Researcher: The target is a four helix bundle protein from a Gemmatimonadaceae bacterium.

Target sequence: MHHYQQLDIWRRGLTLSAELHRHARSVRPAWSDRSLLDQITRAATSVPANVAEGALRGTNREFARFLSIAMASAAELHSLLILAGECGLLEVEQAERWCDEAVALRRMAAGLRARANGDRQWRNKQ

Starting minibinder: SSEIEALVARAEDLIESGGFNEETIDDFYIDIPSVEQSSDFDKEEKKIIDALYEIAFVLDDIVHAQ

The predicted pose of the binder on its target:
């Protein structure tokens, strides 16, 4: 098992991505809504993908950089889920649960990035 | 709790001073209770923690807009 697969942000990001991909496949896209669903699944997948890539780069500096990308992807996902709920593309209760999860992913990325930056600064001061 | 009250005061100071940067924002993120710690807080405390994160996100966006 790779080190990054033990991170809660990766596991929860992967689970959310899989749920959204399954949902997008199940709804048989109407043409006007296909672009939005594609953006949602792409933003969701970007979170665990960037966590994994940052972790594999092998430095705290690179990890922090990729966590910033993951934060932005989680924020984009949250915004798109709000829009999809407003448009009636998603059931309200489900959209709220996915929005809560997107916010949680953003918070986890911010905390991990802050810690990665602190470790880099600490090491530089030694 | 006193931990949350201290974080609210820090958030107010960051906003009022306007002198925050990446390091002070990172320190703030580290001190906000994590998702794993959320079970230790009551409903009102969780609302304050949510607000602290929203403030941190806004300050983060300001710092990184440059």
């Amino acid at each position: 098992m790779h080190h990054y697969q033990q991170l809660d942000i990766w596991r929860r990001g992967l689970t959310l991505s899989a749920e959204l991909h399954r949902h997008a496949r199940s709804v048989r896209p109407a043409w006007s809504d296909r672009s939005l669903l594609d953006q949602i699944t792409r933003a969701a997948t970007s979170v665990p993908a960037n966590v994994a890539e940052g972790a594999l780069r092998g430095t705290n500096r690179e990890f922090a950089r990729f966590l910033s990308i993951a934060m932005a992807s989680a924020a984009e996902l949250h915004s798109l889920l709000i829009l999809a709920g407003e448009c009636g593309l998603l059931e309200v209760e489900q959209a709220e649960r996915w929005c809560d999860e997107a916010v949680a992913l953003r918070r986890m990325a911010a905390g991990l990035r802050a810690r990665a930056n602190g470790d880099r600064q600490w090491r530089n001061k030694q | 709790s006193s931990e949350i009250e201290a974080l609210v005061a820090r958030a107010e100071d960051l906003i009022e001073s306007g002198g925050f940067n990446e390091e002070t924002i990172d320190d703030f993120y580290i001190d906000i209770p994590s998702v794993e710690q959320s079970s230790d807080f009551d409903k009102e405390e969780k609302k304050i923690i949510d607000a602290l994160y929203e403030i941190a996100f806004v300050l983060d966006d300001i710092v990184h807009a440059q």

Modeller: All structures and effects on binding here are computed, and none has been measured.

Researcher: Binder E3, in helix 1, has no lasting contact with the target. Any binding benefit from E3A?

Modeller: Yes, a predicted benefit. A3 makes no contact either, though binder Y29 now reaches target A114. Alanine favors helices, so the effect may be indirect. This mutant becomes the working design.

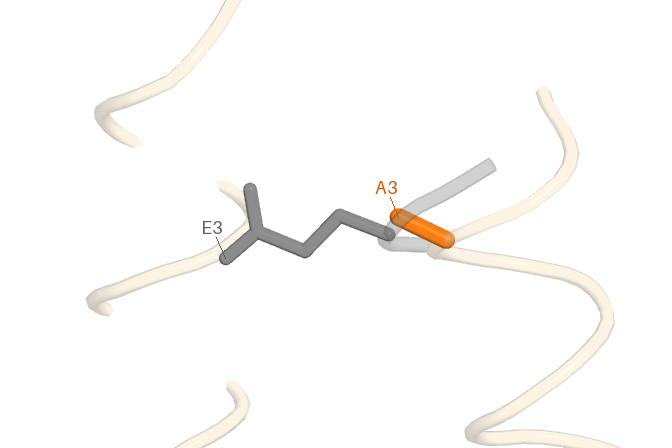
E3A, with no target residue close enough to draw; close-ups show old side chains in gray, new ones in orange and target residues in blue. Dashes in these pictures mark polar contacts in a single prediction; a bond that most other predictions lack is treated as absent in the text.

Researcher: In binder helix 2, E23 forms a salt bridge with target K125. In helix 3, F57 rests against target R106 and R107, and D61 grazes R106. Rate E23D, F57A and D61Y together.

Modeller: Very harmful, most likely. The mutant cannot be placed reliably on the target. Losing the large phenylalanine ring could leave a gap, but any of the changes may contribute. None is kept.

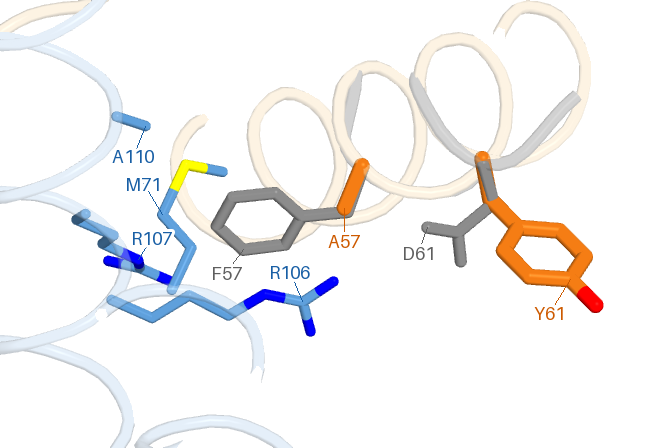
F57A and D61Y laid onto the earlier pose, with target M71, R106, R107 and A110.

Researcher: Binder D50, in helix 3, pairs with target R107, which F57 touches along with R106. How's binding affected by D50E plus F57M?

Modeller: Very negatively, by prediction, so both are dropped. E50 keeps the salt bridge, but M57 touches only R106, and binder Y29 loses target A114. A flexible methionine may cover the arginines less well than a flat ring, though the longer acid could also matter.

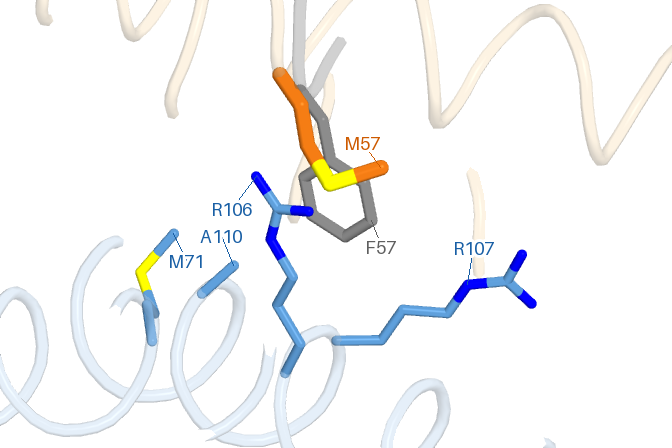
F57M, with target M71, R106, R107 and A110.

Researcher: Binder Y29, in helix 2, touches target M71, A110 and A114, while Y53, in helix 3, lies against R107. Any benefit from Y29F with Y53W?

Modeller: Yes, a predicted gain, and this becomes the working design. F29 touches only A110, W53 stays on R107, and binder F57 adds M71 and A110. Removing a hydroxyl may suit that nonpolar patch, and tryptophan offers arginine a broader face, but the credit can't be divided.

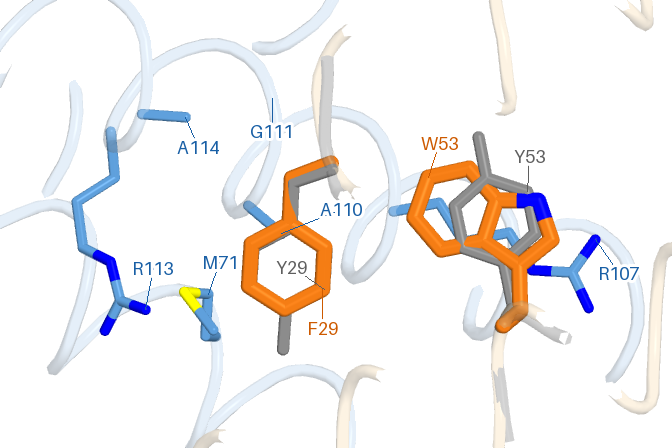
Y29F and Y53W, with target M71, R107, A110 and A114 among the residues drawn.

Researcher: Binder E22, in helix 2, hydrogen bonds to target N117, F29 sits on A110, and W53 on R107. Rate E22D, F29H and W53F as a set.

Modeller: Strongly harmful, most likely. D22 loses the hydrogen bond, while H29 and F53 keep their partners. A shorter reach, a polar ring on a nonpolar patch and a smaller ring against arginine are all plausible costs. The working design stands.

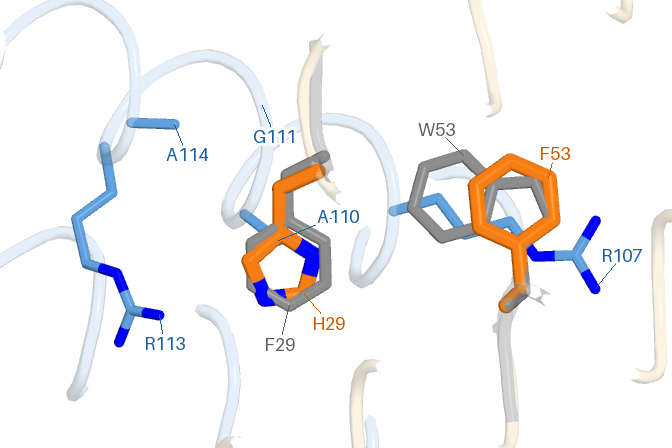
F29H and W53F, with target R107, A110 and A114 among the residues drawn.

Researcher: Binder F28 in helix 2 and F41 in a loop don't engage the target, and H64 in helix 3 just brushes target R113. How's binding affected by F28L, F41Y and H64Q?

Modeller: Positively, in the predictions, and all three join the working design. L28 and Y41 still make no contact, and Q64 only brushes R113, so the contacts don't explain the gain.

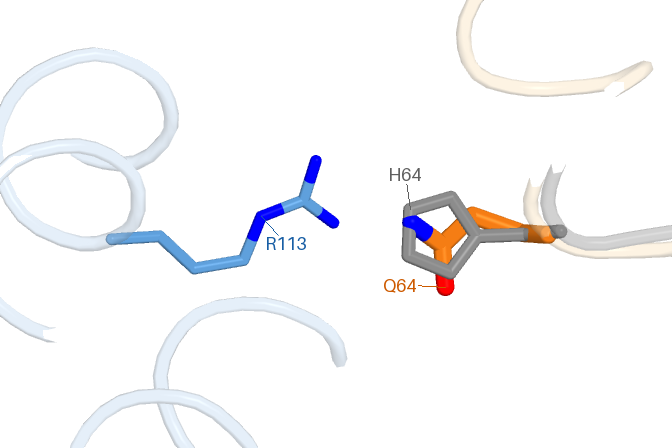
H64Q, with target R113.

Researcher: Binder D31 and Q37, in helix 2, have no steady partner on the target. Any benefit from D31N plus Q37D?

Modeller: None. The pair is a predicted liability and is left out. Neither new residue engages the target, so the cause is unclear.

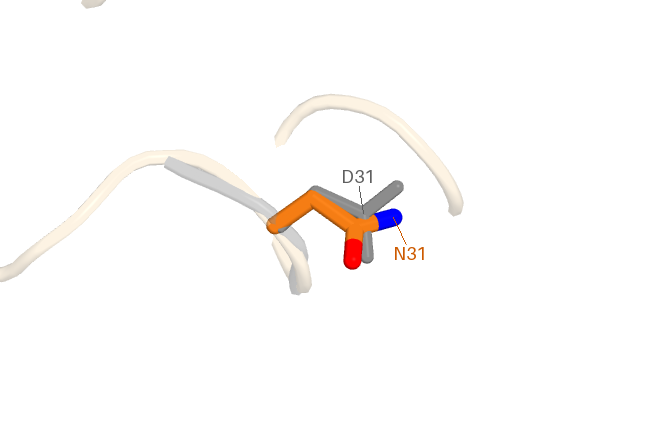
D31N, with no target residue close enough to draw.

Researcher: Binder K47, in helix 3, is also out of contact. Rate K47R.

Modeller: Neutral, most likely. Arginine keeps the positive charge and finds no partner either. The working design retains lysine.

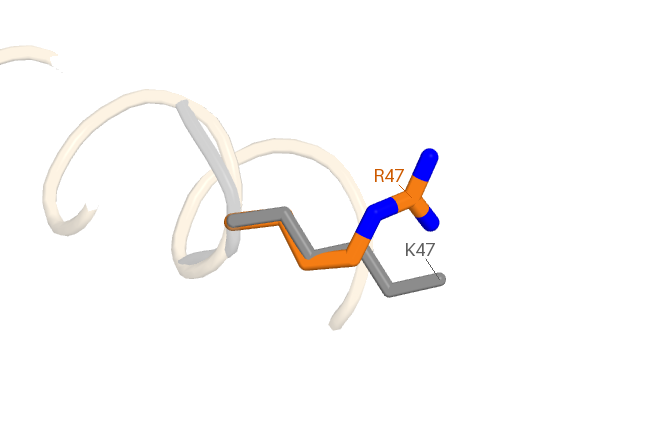
K47R, with no target residue close enough to draw.

Researcher: Binder E23 pairs with target K125, while E44 in helix 3 has no target contact. How's binding affected by E23D with E44A?

Modeller: It isn't, really, as modelled, and neither is adopted. The shorter D23 loses the salt bridge, and A44 makes no contact. That bridge seems dispensable, which points toward F57A or D61Y as the trouble in the earlier mutant containing E23D.

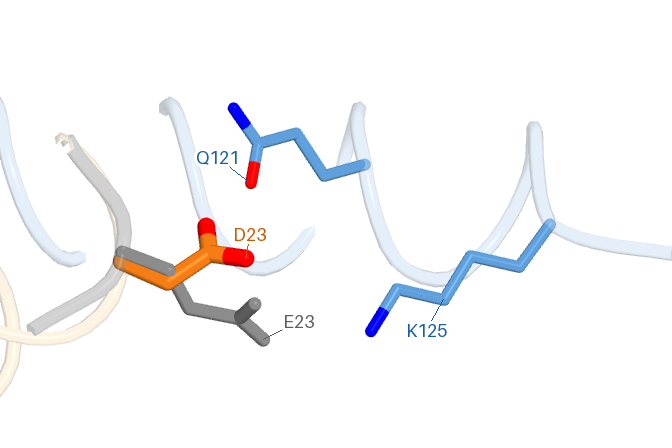
E23D, with target Q121 and K125.

Researcher: In binder helix 2, D26 touches target A114 and hydrogen bonds to N117, and I30 nestles against A114 and R115. Any benefit from D26S and I30F?

Modeller: None. They're predicted to be a serious liability and are discarded. S26 keeps both interactions, but F30 only skims its partners. Binder V35 now meets target A104, and binder E36 lies near the like-charged target D8. The ring may fit poorly where isoleucine sat, though losing the charge at 26 could also hurt.

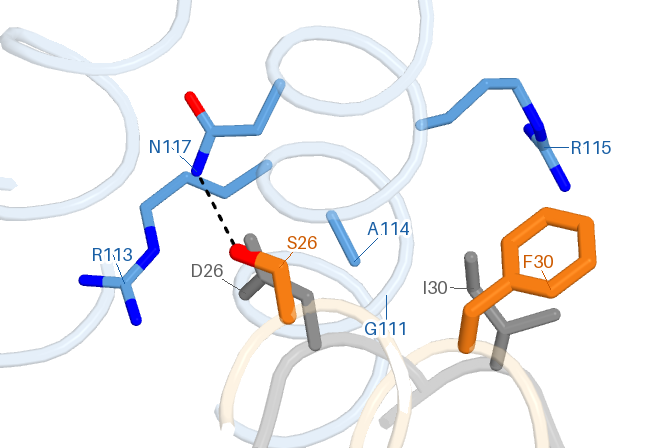
D26S and I30F, with target A114, R115 and N117 among the residues drawn.

Researcher: Take binder Q37 again, which has no lasting target contact. Rate Q37D alone.

Modeller: Harmful, most likely, so glutamine stays. D37 makes no contact, although binder E36 gains a salt bridge with target R12. The contacts don't account for the loss; aspartate's poor fit in helices might.

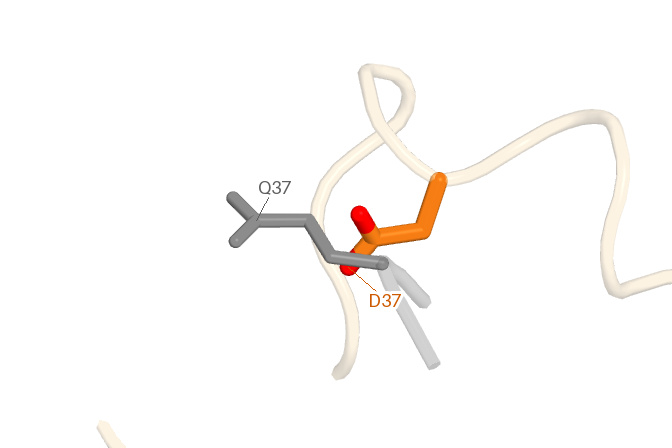
Q37D, with no target residue close enough to draw.

Researcher: Neither binder S34, in helix 2, nor D61 holds onto the target in the working design. How's binding affected by S34E with D61A?

Modeller: Hardly at all, by prediction. E34 forms a salt bridge with target R115, and A61 makes no contact. An exposed charge pair may gain little over contact with water. Neither change is carried forward.

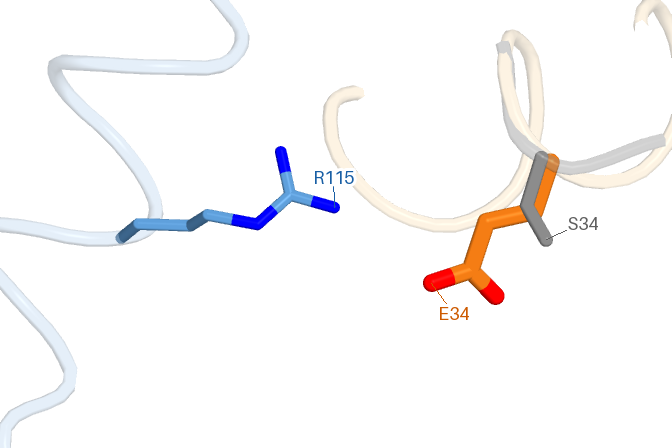
S34E, with target R115.

Researcher: Any benefit from D31N by itself, at that binder position with no target partner?

Modeller: None. It's a predicted liability, so aspartate stays. N31 finds no partner, while binder E36 again pairs with target R12. Removing a negative charge might weaken attraction to this arginine-rich face, but Q37D added one and also fared worse, so net charge alone can't explain both.

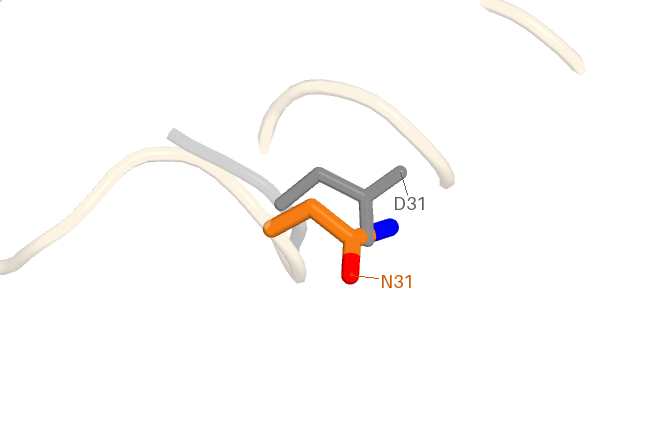
D31N, with no target residue close enough to draw.

Researcher: Binder S34 and V58, the latter in helix 3, both lack target contacts. Rate S34E combined with V58A.

Modeller: Neutral, most likely. E34 again pairs with target R115, and A58 makes no contact. With either companion change, that bridge brings no evident gain. The working design is unchanged.

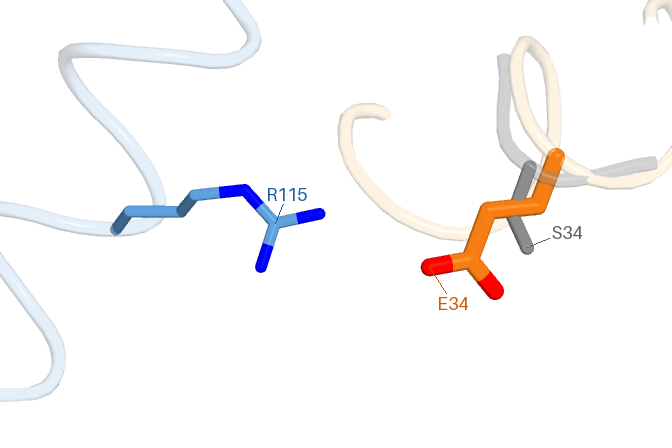
S34E, with target R115.

Researcher: Binder D26 sits against target A114 and hydrogen bonds to N117. How's binding affected by D26W?

Modeller: Very negatively, in the model. The binder shifts, and W26 lies against target G58, T59 and N60 instead. Tryptophan is probably too bulky for the original spot and cannot accept a hydrogen bond as aspartate does. D26 stays.

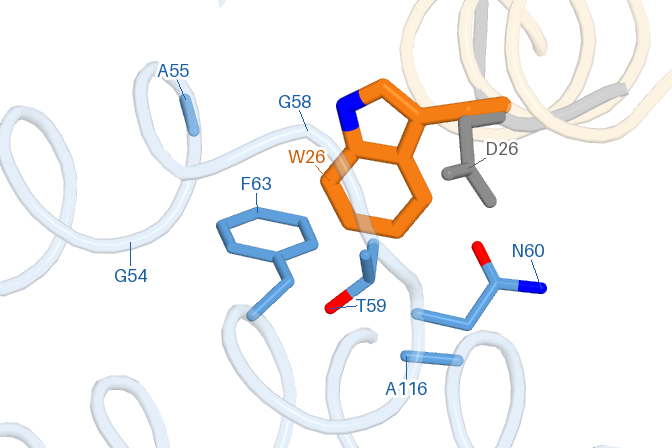
D26W with the old binder laid onto the new pose, showing target G58, T59, N60 and nearby residues.

Researcher: Binder V58 and I62, in helix 3, don't engage the target. Any benefit from V58A plus I62V?

Modeller: No benefit and no harm predicted. The smaller side chains make no contact either, so trimming here seems tolerated. Neither is kept.

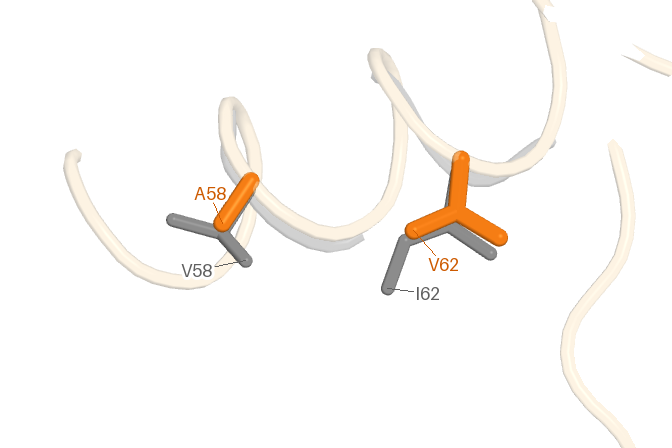
V58A and I62V, with no target residue close enough to draw.

Researcher: Binder D60, in helix 3, forms a salt bridge with target R113. Rate D60T.

Modeller: Harmful, most likely. Uncharged T60 loses the bridge and gains nothing in its place. As this is the only change, it suggests that this charge pair matters. D60 stays.

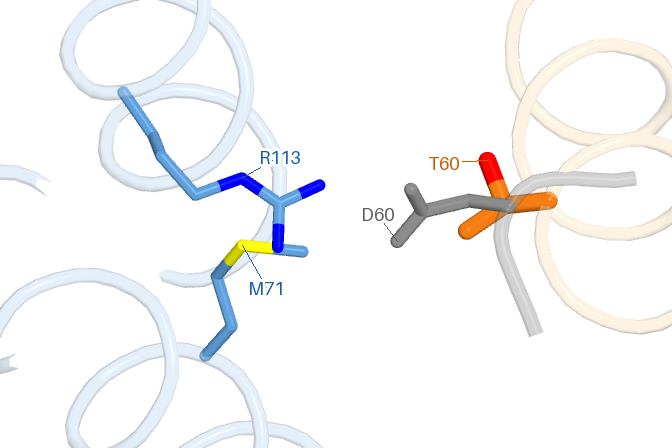
D60T, with target M71 and R113.

Researcher: Binder E22 hydrogen bonds to target N117, D50 pairs with R107, and F57 touches M71, R106, R107 and A110. How's binding affected by E22L, D50I and F57L?

Modeller: Very negatively, by prediction, with no dependable placement on the target. The new side chains can supply neither the polar bonds nor the aromatic face, though which loss matters most is unknown. All are dropped.

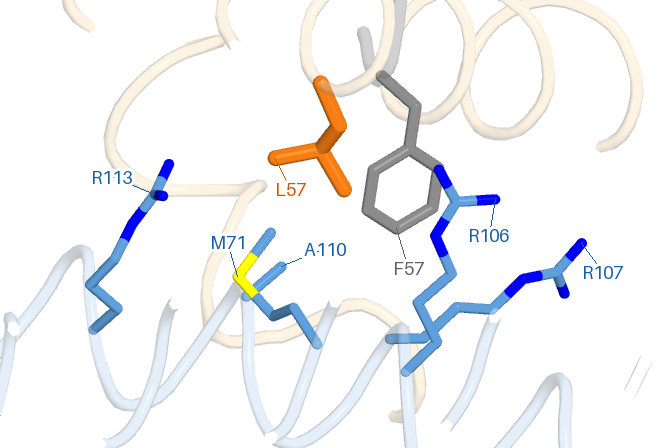
F57L laid onto the earlier pose, with target M71, R106, R107, A110 and R113.

Researcher: Binder F29 and F57 both touch target A110, and F57 also covers M71, R106 and R107. Any benefit from F29M with F57M?

Modeller: None. They're a large predicted liability and aren't kept. M29 stays on A110, but M57 loses M71 and A110, retaining the arginines. Binder D61 gains a bridge to R106 without rescuing the mutant. Being nonpolar seems insufficient here; rigid rings may fill the space better.

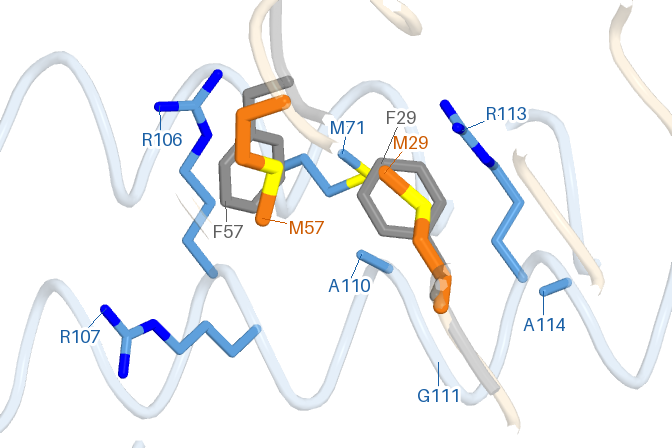
F29M and F57M, with target M71, R106, R107 and A110 among the residues drawn.

Researcher: Which design is best overall?

Modeller: The working design carrying E3A, F28L, Y29F, F41Y, Y53W and H64Q. It is predicted to bind far better than the start, with a confidently modelled interface.

Final sequence: SSAIEALVARAEDLIESGGFNEETIDDLFIDIPSVEQSSDYDKEEKKIIDALWEIAFVLDDIVQAQ

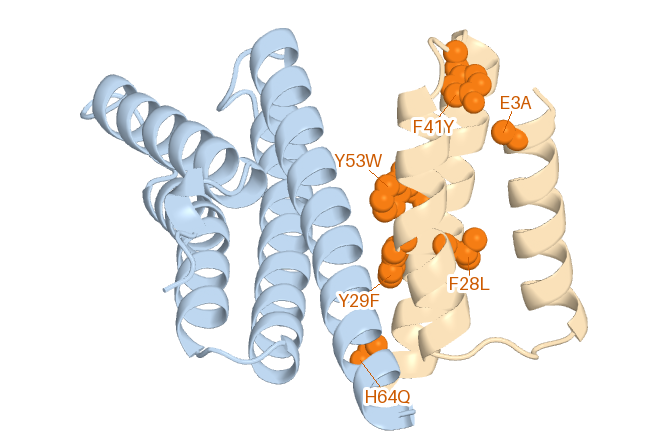
The final complex, with the target pale blue, the binder pale orange and side chains that differ from the start as orange spheres.

Researcher: What does this target want from a binder?

Modeller: The predictions favor aromatic and nonpolar side chains from binder helices 2 and 3, bordered by acids. Binder F57 covers target M71, R106, R107 and A110, with F29 on A110, W53 on R107, and I30 on A114 and R115. Every mutant replacing F57 fares far worse, though each carries other changes too.

Around these, the predictions favor an acid at binder position 60 for target R113, and a small polar residue, here aspartate, at 26 beside A114 and N117. Binder E22 also bonds to N117, and E36 and D50 pair with R107, but none of these is tested alone. Bridges to target K125 and R115 appear optional.

They argue against bulk at binder position 26 and probably 30, and against giving up the phenylalanines at 29 and 57. They also disfavor D31N and Q37D, even though neither position holds onto the target.